# Fitting a minibinder to the helices and loops of a tyrosine phosphatase

A surface that mixes hydrocarbon with charge poses a problem of compensation: a binder must displace water from both, and supply new partners to the polar groups it covers. This site, on a protein-tyrosine-phosphatase from Allisonella, combined hydrophobic side chains, exposed loop backbone and charges of both signs.

Target sequence: MKSILFVTYGDSFRPPMALYILGHLAKDEGIELAVDSAHVKDGVGEPVTEKAITTLARYGIEGGTEYCSQMEWNMYDIYDFIVYMDDAARWPLFKIIGGDPDDKVHCFSEFMGMKGTIINPELTRDYDLSFKIQKAACEKILELIRGTRNE

Starting minibinder, 93 residues: MSEFEKAKKELKEVSDEATELVDKGELTEKARKKIAKKLKKIAKILRKDPVYKEEAEQVEQILEENKDNLTTFPLLQAIQIAKYIVRQRAKRQ

Backbone model:
């Protein structure tokens, strides 16, 4: 079973949205996948934002109120992939984990063959667009996971 | 209506069209190319604001680099960046 951690600097919208979208898609295809979310900003973990929950619900995905965890150094060994979704998270993430000897750390857009990050939808106020962007990426991530499982 | 106000209005129409087609499963390659043409014209207008010139050029770059394989993700990314410009510009006023 593969495991993936989605990370941003400090929002509780993007990482849990990716988590619930990918988890939903994986369940629909019968793929066992562990997916979690975290932030790298100092602090206690944060609850999933109401906007993320309501947006997911509009697309038939039940998101939990579960916590977007504070990223900690020992989490590096837990996950097969650590996917940062904004540029601001990259440097703090590397400071927390100390390095990436097993090549686990990837930029979210990298799976689409692109550079750049997912804009925090608070800056656009278009939460549905954010969902659609993340869903398109999650579909590709799942396709790649199927390929590595020789499917 | 100013050039920027027209671009803002056209961007909303383009974004609504793209998202509706995604929801219906009808965002075909032909539709994506048609939407991309509109986005290029919008980005050309948005780039006239020197504060957001780099972001507007990112929209143009994404569309050009992906013109031969313009899938849903790069198209929606371009729309998202354009909406960011319009939103942030409005907040300065």
């Amino acid at each position: 079973m593969k495991s993936i951690l989605f990370v941003t600097y400090g929002d509780s919208f993007r990482p849990p949205m990716a988590l619930y979208i990918l988890g939903h898609l994986a369940k629909d295809e019968g793929i066992e996948l562990a997916v979690d979310s975290a932030h790298v900003k100092d602090g206690v973990g944060e609850p999933v934002t109401e906007k993320a929950i309501t947006t997911l619900a509009r697309y038939g995905i039940e998101g939990g109120t579960e916590y977007c965890s504070q990223m900690e150094w020992n989490m590096y060994d837990i996950y097969d992939f650590i996917v940062y979704m904004d540029d601001a998270a990259r440097w703090p993430l590397f400071k927390i984990i100390g390095g990436d000897p097993d090549d686990k750390v990837h930029c979210f857009s990298e799976f689409m063959g692109m550079k750049g990050t997912i804009i925090n939808p608070e800056l656009t106020r278009d939460y549905d667009l954010s969902f659609k962007i993340q869903k398109a990426a999650c579909e590709k991530i799942l396709e790649l996971i199927r390929g590595t499982r020789n499917e | 209506m100013s050039e920027f106000e027209k671009a803002k209005k056209e961007l909303k129409e383009v974004s609504d069209e793209a998202t509706e087609l995604v929801d219906k499963g009808e965002l075909t390659e032909k539709a994506r190319k048609k939407i991309a043409k509109k986005l290029k014209k919008i980005a050309k207008i948005l780039r006239k604001d020197p504060v957001y010139k780099e972001e507007a050029e990112q929209v143009e770059q994404i569309l050009e680099e992906n013109k031969d394989n313009l899938t849903t993700f790069p198209l929606l990314q371009a729309i998202q960046i354009a909406k960011y410009i319009v939103r942030q510009r409005a907040k300065r006023q």

The binder met the site mainly through helix 4, with further contacts from helices 1 and 3. A script chose the mutations, each made in the binder and judged against the best design so far. All structures and binding effects described here were calculated, and none was observed in an experiment.

## Helix 1 and the target's K132

The first trial, D23→I, replaced a helix 1 aspartate that formed a salt bridge with the target's K132. Predicted binding was much weaker, and the complex could not be modelled reliably. Isoleucine offers nothing to an ammonium group, so the lost charge pairing was a likely cause.

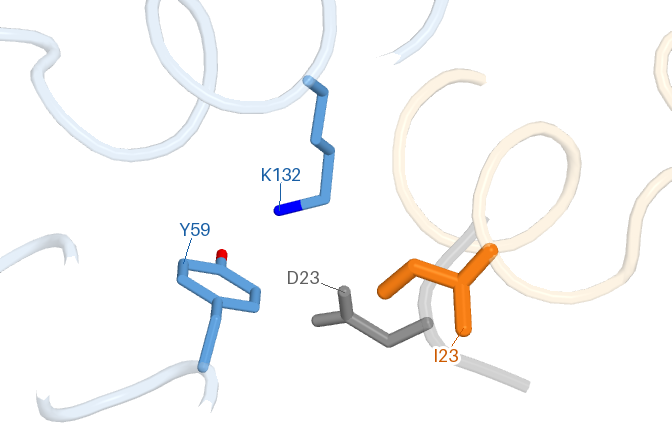
D23→I beside the target's Y59 and K132, with the old side chain in gray, the new one in orange and target residues in blue. Throughout, dashed lines are the polar contacts of just the one model drawn; the text follows the consensus of the predictions, so the two can differ.

T19→E altered a threonine one turn away that rested against the same lysine. Predicted affinity was essentially unchanged, and the mutation was not kept. The glutamate touched the target's L129 and formed a salt bridge with K132, but it also approached the target's D126. Repulsion from that acid may have cancelled the new attraction.

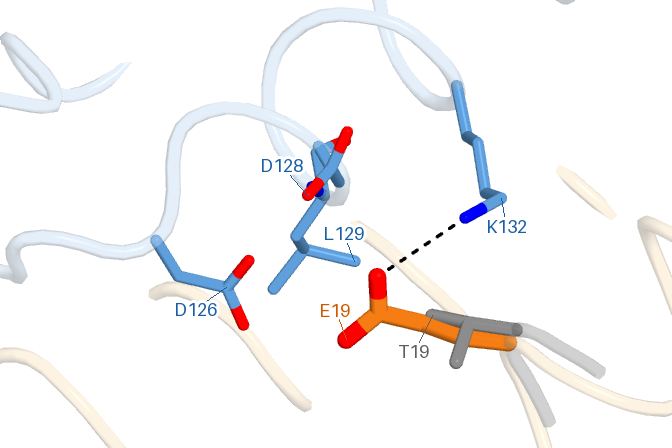
T19→E with the target's D126, D128, L129 and K132.

## Helix 4 along the hydrophobic surface

In helix 4, I81→T changed a residue that only grazed the target's I119. The mutation was expected to reduce affinity. Threonine made the same marginal contact, while the binder's F73 lost touch with the target's I118. These contacts did not clearly explain the result, although a more polar residue might have unsettled the helix.

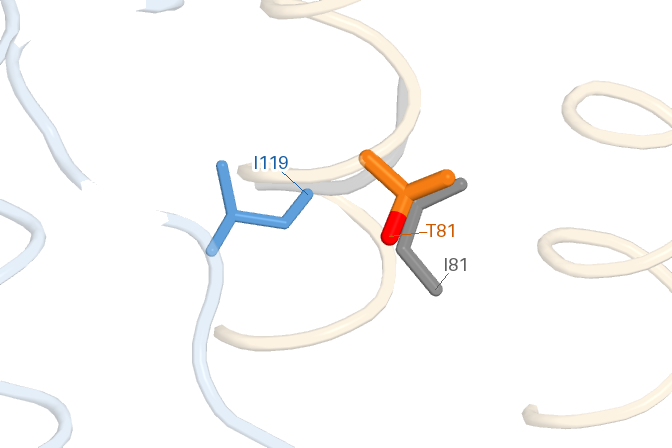
I81→T near the target's I119.

L76→I rearranged a side chain that lay against the target's L129, K132 and I133. Predicted binding fell sharply, with no dependable placement of the binder. The two isomers are similarly hydrophobic, which pointed to shape: isoleucine branches next to the backbone, and may have fitted the helix or this surface less well.

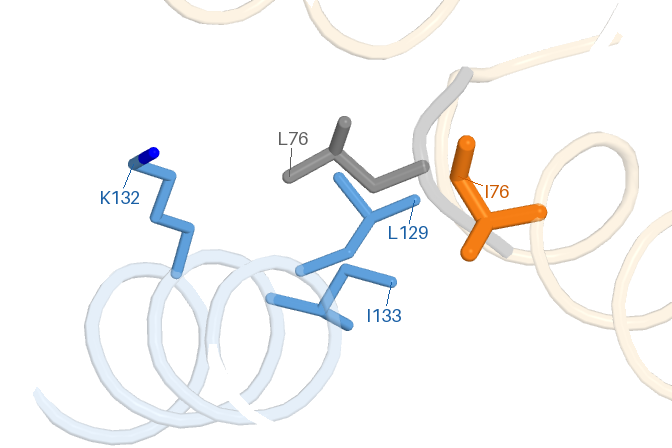
L76→I with the target's L129, K132 and I133.

## Binder position 23, opposite the lysine

D23→W put a large aromatic ring in place of the aspartate paired with the target's K132. A large reduction in affinity was expected, and the binding geometry became uncertain. Aromatic rings can attract cations, but tryptophan apparently could not stand in for the carboxylate here.

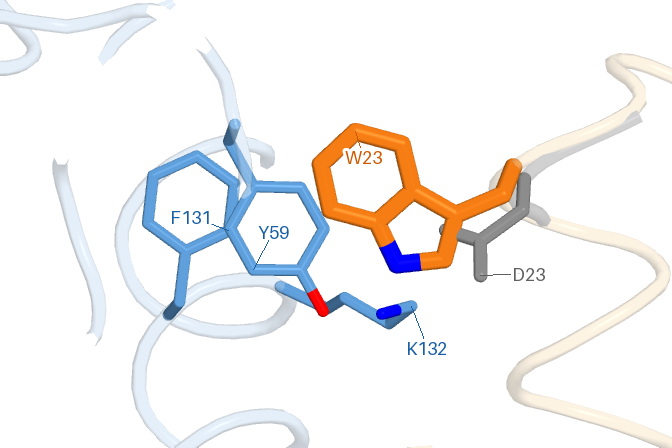
D23→W, overlaid on the earlier design's pose, with the target's Y59, F131 and K132.

D23→A cut the same salt-bridging residue back to a methyl group. Here too, predicted binding was far weaker and no trustworthy complex emerged. Since alanine is small and suits helices, crowding was an unlikely explanation. The missing carboxylate was what these replacements had in common.

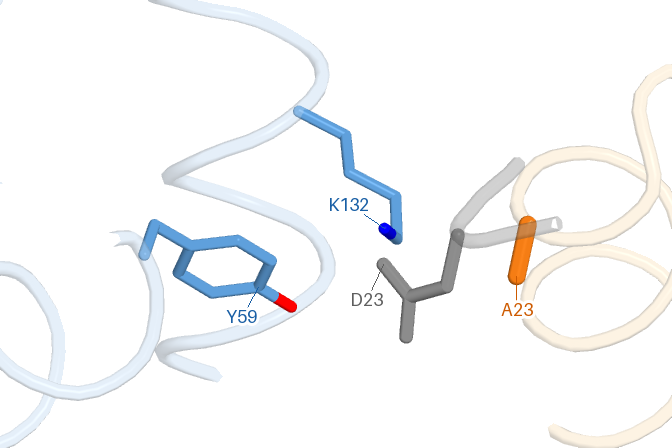
D23→A with the target's Y59 and K132.

## Helix 4 against the target's loops

Q80→F exchanged a glutamine lying among the target's I119, L129 and I133 for a phenylalanine. The mutation was expected to reduce affinity greatly. The ring retained those neighbours and also reached the target's P121, T124, D126 and S130. Elsewhere, the binder's I79 met the target's L129, and its F73 left S109. A wider footprint was evidently not enough; the ring may have been too bulky, or covered polar groups without offering them hydrogen bonds.

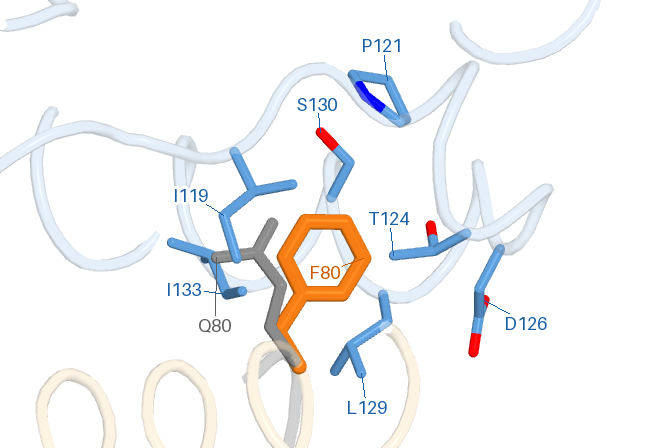
Q80→F among the target's I119, P121, T124, D126, L129, S130 and I133.

R87→Y replaced an arginine that touched the target's T124 and R125, holding its positive charge close to that of R125. Predicted binding was stronger, and this variant became the best design so far. Tyrosine lay against the target's L123, T124 and R125 and hydrogen-bonded to R125, while the binder's Q77 gained contact with I133. Relief of charge repulsion and a flat ring against the loop were both plausible contributors.

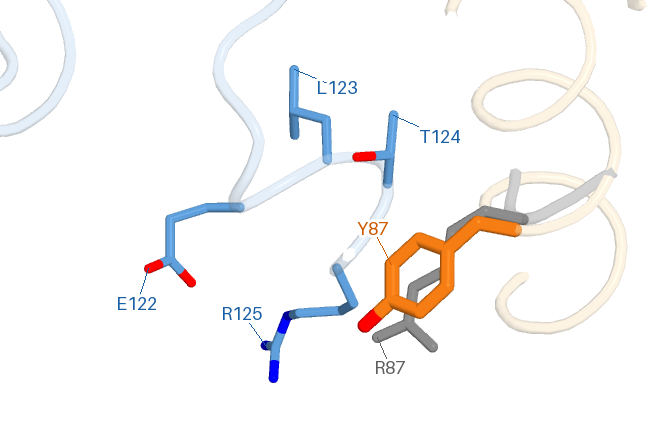
R87→Y with the target's E122, L123, T124 and R125.

## Polar side chains at the interface

With Y87 carried forward, D23→Q substituted a neutral amide for the acid bridging to the target's K132. The result was weaker predicted binding. Glutamine hydrogen-bonded to K132 and touched the target's Y59, but the binder's Q77 and I81 lost contact with I133 and I119, respectively. The penalty was milder than for isoleucine, tryptophan or alanine, though those were tried before Y87 was present. A neutral hydrogen bond seemed to replace only part of the salt bridge's contribution.

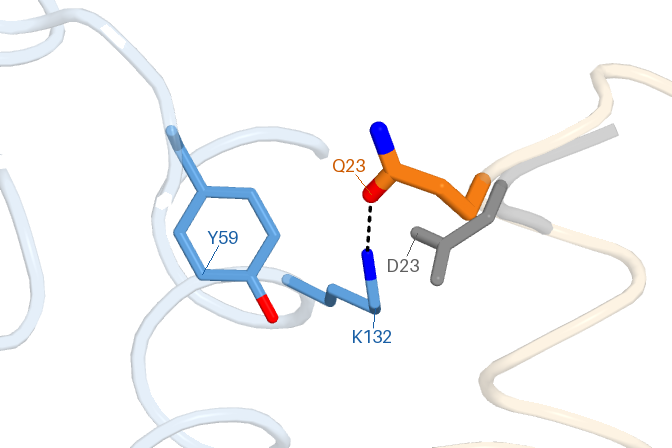
D23→Q with the target's Y59 and K132.

Q80→E placed a charge on the glutamine position facing the target's I119, L129 and I133. Predicted affinity hardly moved, so Q80 stayed. Glutamate preserved those contacts and accepted a hydrogen bond from the backbone of I119, while the binder's Q77 lost contact with I133. The new bond may just have repaid the cost of taking a carboxylate out of water. Together with the phenylalanine result, this suggested room for a slender polar side chain.

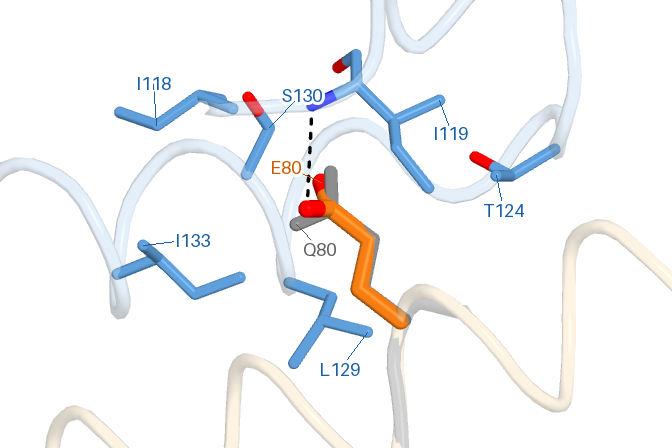
Q80→E with the target's I118, I119, T124, L129, S130 and I133.

## The hydrophobic face of helix 4

F73→L changed a ring that, in the starting complex, had spread across the target's S109, M112, M114, I118, I133, A136 and A137. Predicted binding was far weaker. Leucine reached only M112, I133 and A136, and new contacts from the binder's Q77 to M112 and M114 did not make up the difference. The smaller side chain probably left part of this broad, largely nonpolar patch uncovered.

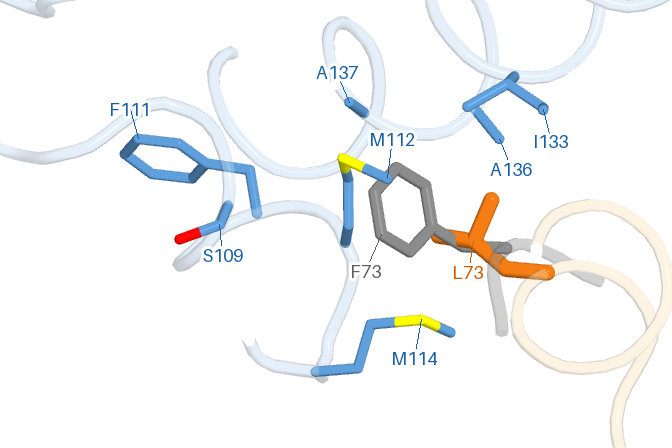
F73→L with the target's S109, F111, M112, M114, I133, A136 and A137.

L76→Q introduced an amide where leucine met the target's L129, K132 and I133. This was expected to reduce affinity severely, and the model gave no reliable binding arrangement. A polar group would be poorly compensated between L129 and I133. Since isoleucine had also fared badly, the position appeared to need both leucine's hydrophobicity and its shape.

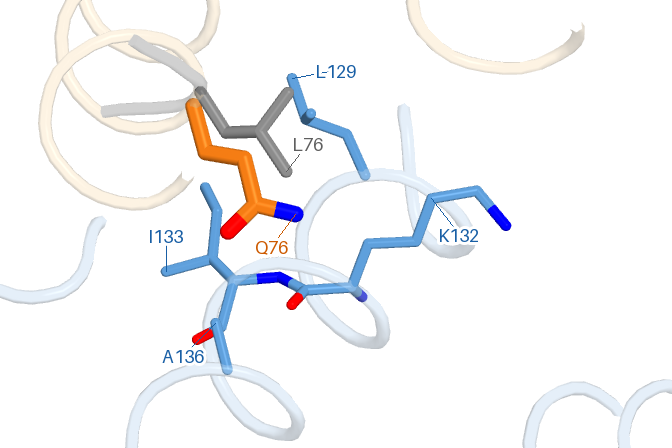
L76→Q, overlaid on the earlier design's pose, with the target's L129, K132, I133 and A136.

Y84→I removed an aromatic ring from contact with the target's I119 and L123. Binding was predicted to weaken. Isoleucine still touched both and added the target's T124, which also met the binder's K83 and hydrogen-bonded to its Q80. Farther along the helix, however, F73 lost the target's S109 and Q77 lost I133. The shorter, branched side chain may have shifted the helix, improving local contacts at the expense of distant ones.

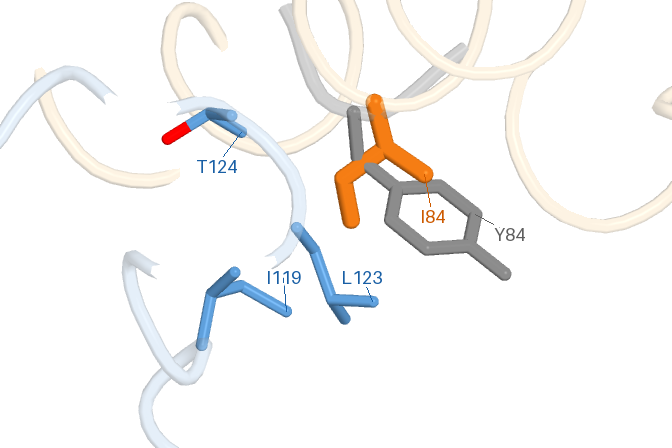
Y84→I with the target's I119, L123 and T124.

Q77→M replaced a glutamine that touched the target's I133 in the best design so far. The mutation was expected to enhance affinity, and it joined Y87 in the new best design so far. Methionine lay against the target's M114, G116, I118 and I133. The binder's Q80 gave up L129 but gained hydrogen bonds to the backbone of T117 and I119, while its F73 lost I118 and A137. A flexible, nonpolar chain probably filled this space better than an amide, and the backbone bonds may have helped.

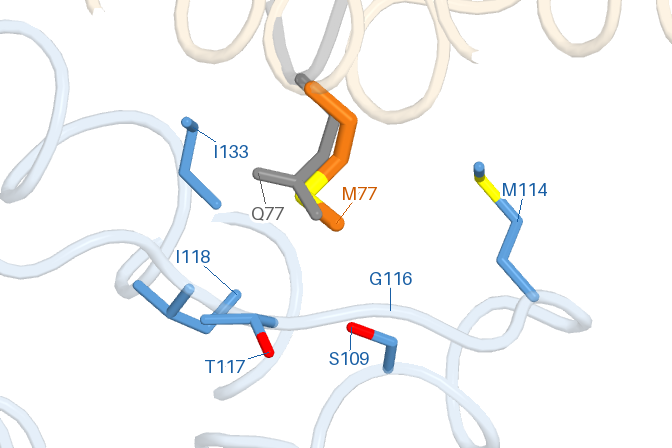
Q77→M with the target's S109, M114, G116, T117, I118 and I133.

F73→M was made with M77 and Y87 in place, when the ring touched the target's S109, M112, M114 and I133. Predicted affinity declined. Methionine kept all but S109, and the neighbouring binder residue M77 traded the target's I118 for M112 and T117. As with leucine, a hydrophobic chain seemed unable to match the broad, rigid surface of phenylalanine.

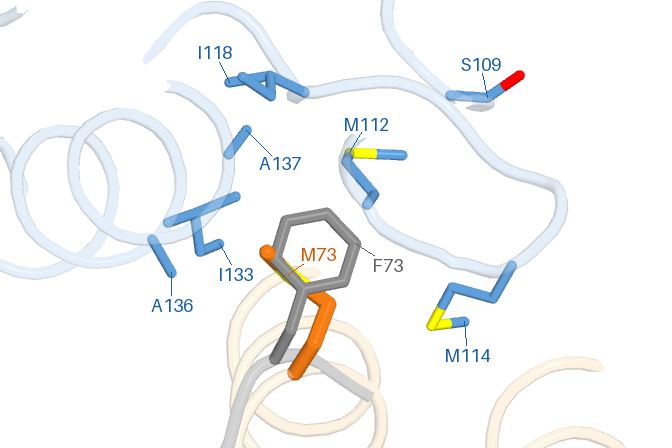
F73→M with the target's S109, M112, M114, I118, I133, A136 and A137.

## The rim of the interface

I79→L changed a helix 4 residue that merely brushed the target's L129. Predicted binding remained about the same, and I79 was retained. Leucine made fuller contact with L129, but this peripheral contact apparently added little. The indifference contrasted with position 76, where exchanging the same isomers had a large predicted effect.

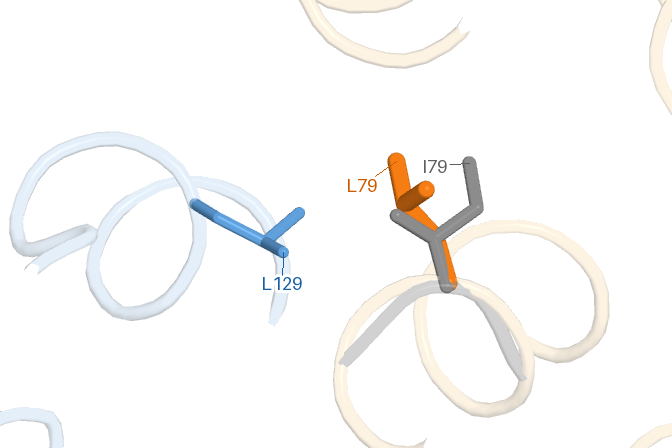
I79→L beside the target's L129.

Y87→H replaced the tyrosine that lay along the target's L123, T124 and R125 and hydrogen-bonded to R125. No appreciable change in affinity was expected, so tyrosine stayed. Histidine touched the same residues without the hydrogen bond. This suggested that the earlier gain owed less to that bond than to having a ring there, removing arginine's charge, or both.

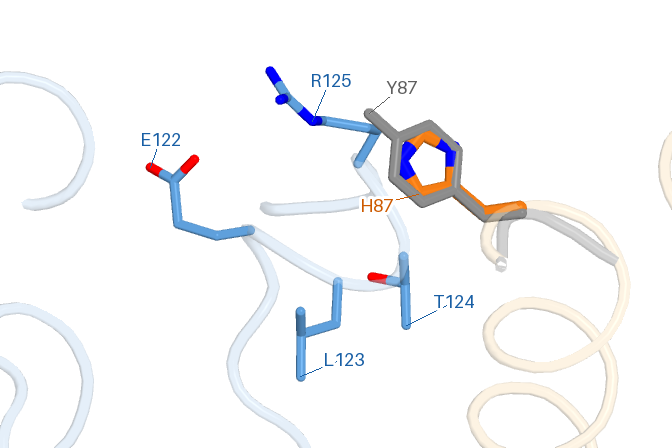
Y87→H with the target's E122, L123, T124 and R125.

In helix 3, I62→V shortened a side chain resting on the target's M114. Predicted affinity held steady, and the mutation was not adopted. Valine still reached M114, so the extra carbon of isoleucine seemed dispensable.

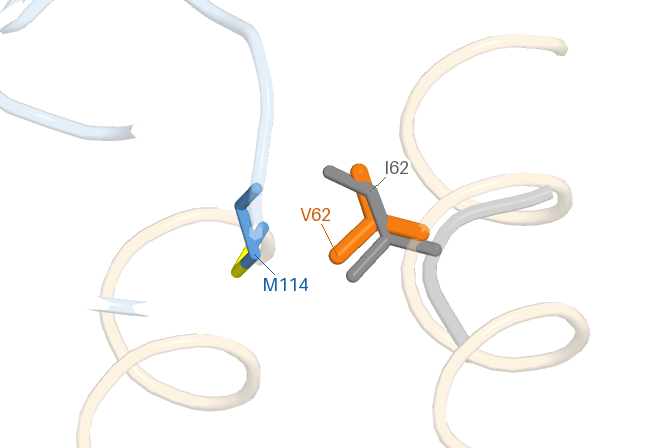
I62→V beside the target's M114.

## The assembled interface

The best design overall carried Q77→M/R87→Y. Its predicted binding was much stronger than that of the starting design, and its interface was modelled with confidence.

Final sequence: MSEFEKAKKELKEVSDEATELVDKGELTEKARKKIAKKLKKIAKILRKDPVYKEEAEQVEQILEENKDNLTTFPLLMAIQIAKYIVYQRAKRQ

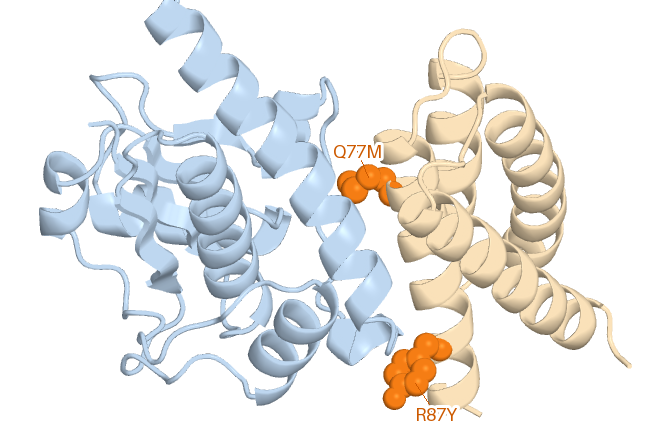
The whole final complex, with the target in pale blue, the binder in pale orange and the side chains that differ from the start as orange spheres.

## What the target favored

The predictions favored a hydrophobic strip on binder helix 4, with a particular shape at each position: phenylalanine at 73 over the target's M112, M114 and I133, leucine at 76 against L129, K132 and I133, and methionine at 77 reaching M114 and I118. Tyrosine was preferred to isoleucine at 84, against the target's I119 and L123, and isoleucine to threonine at 81.

Around that strip, they favored aspartate at binder position 23 to pair with the target's K132, and glutamine or glutamate at 80, within reach of the loop backbone. At 87, tyrosine or histidine suited the target's R125. The binder's K83 formed a salt bridge with the target's D126 and its Q88 hydrogen-bonded to the backbone of L123, but neither was varied. Positions 19, 62 and 79 tolerated the changes tried without benefiting.

The changes to avoid, by these predictions, were removing the charge at 23, giving up the ring at 73 or 84, placing an amide or a branch next to the backbone at 76, putting a bulky nonpolar ring at 80, and setting arginine at 87 against the target's own arginine.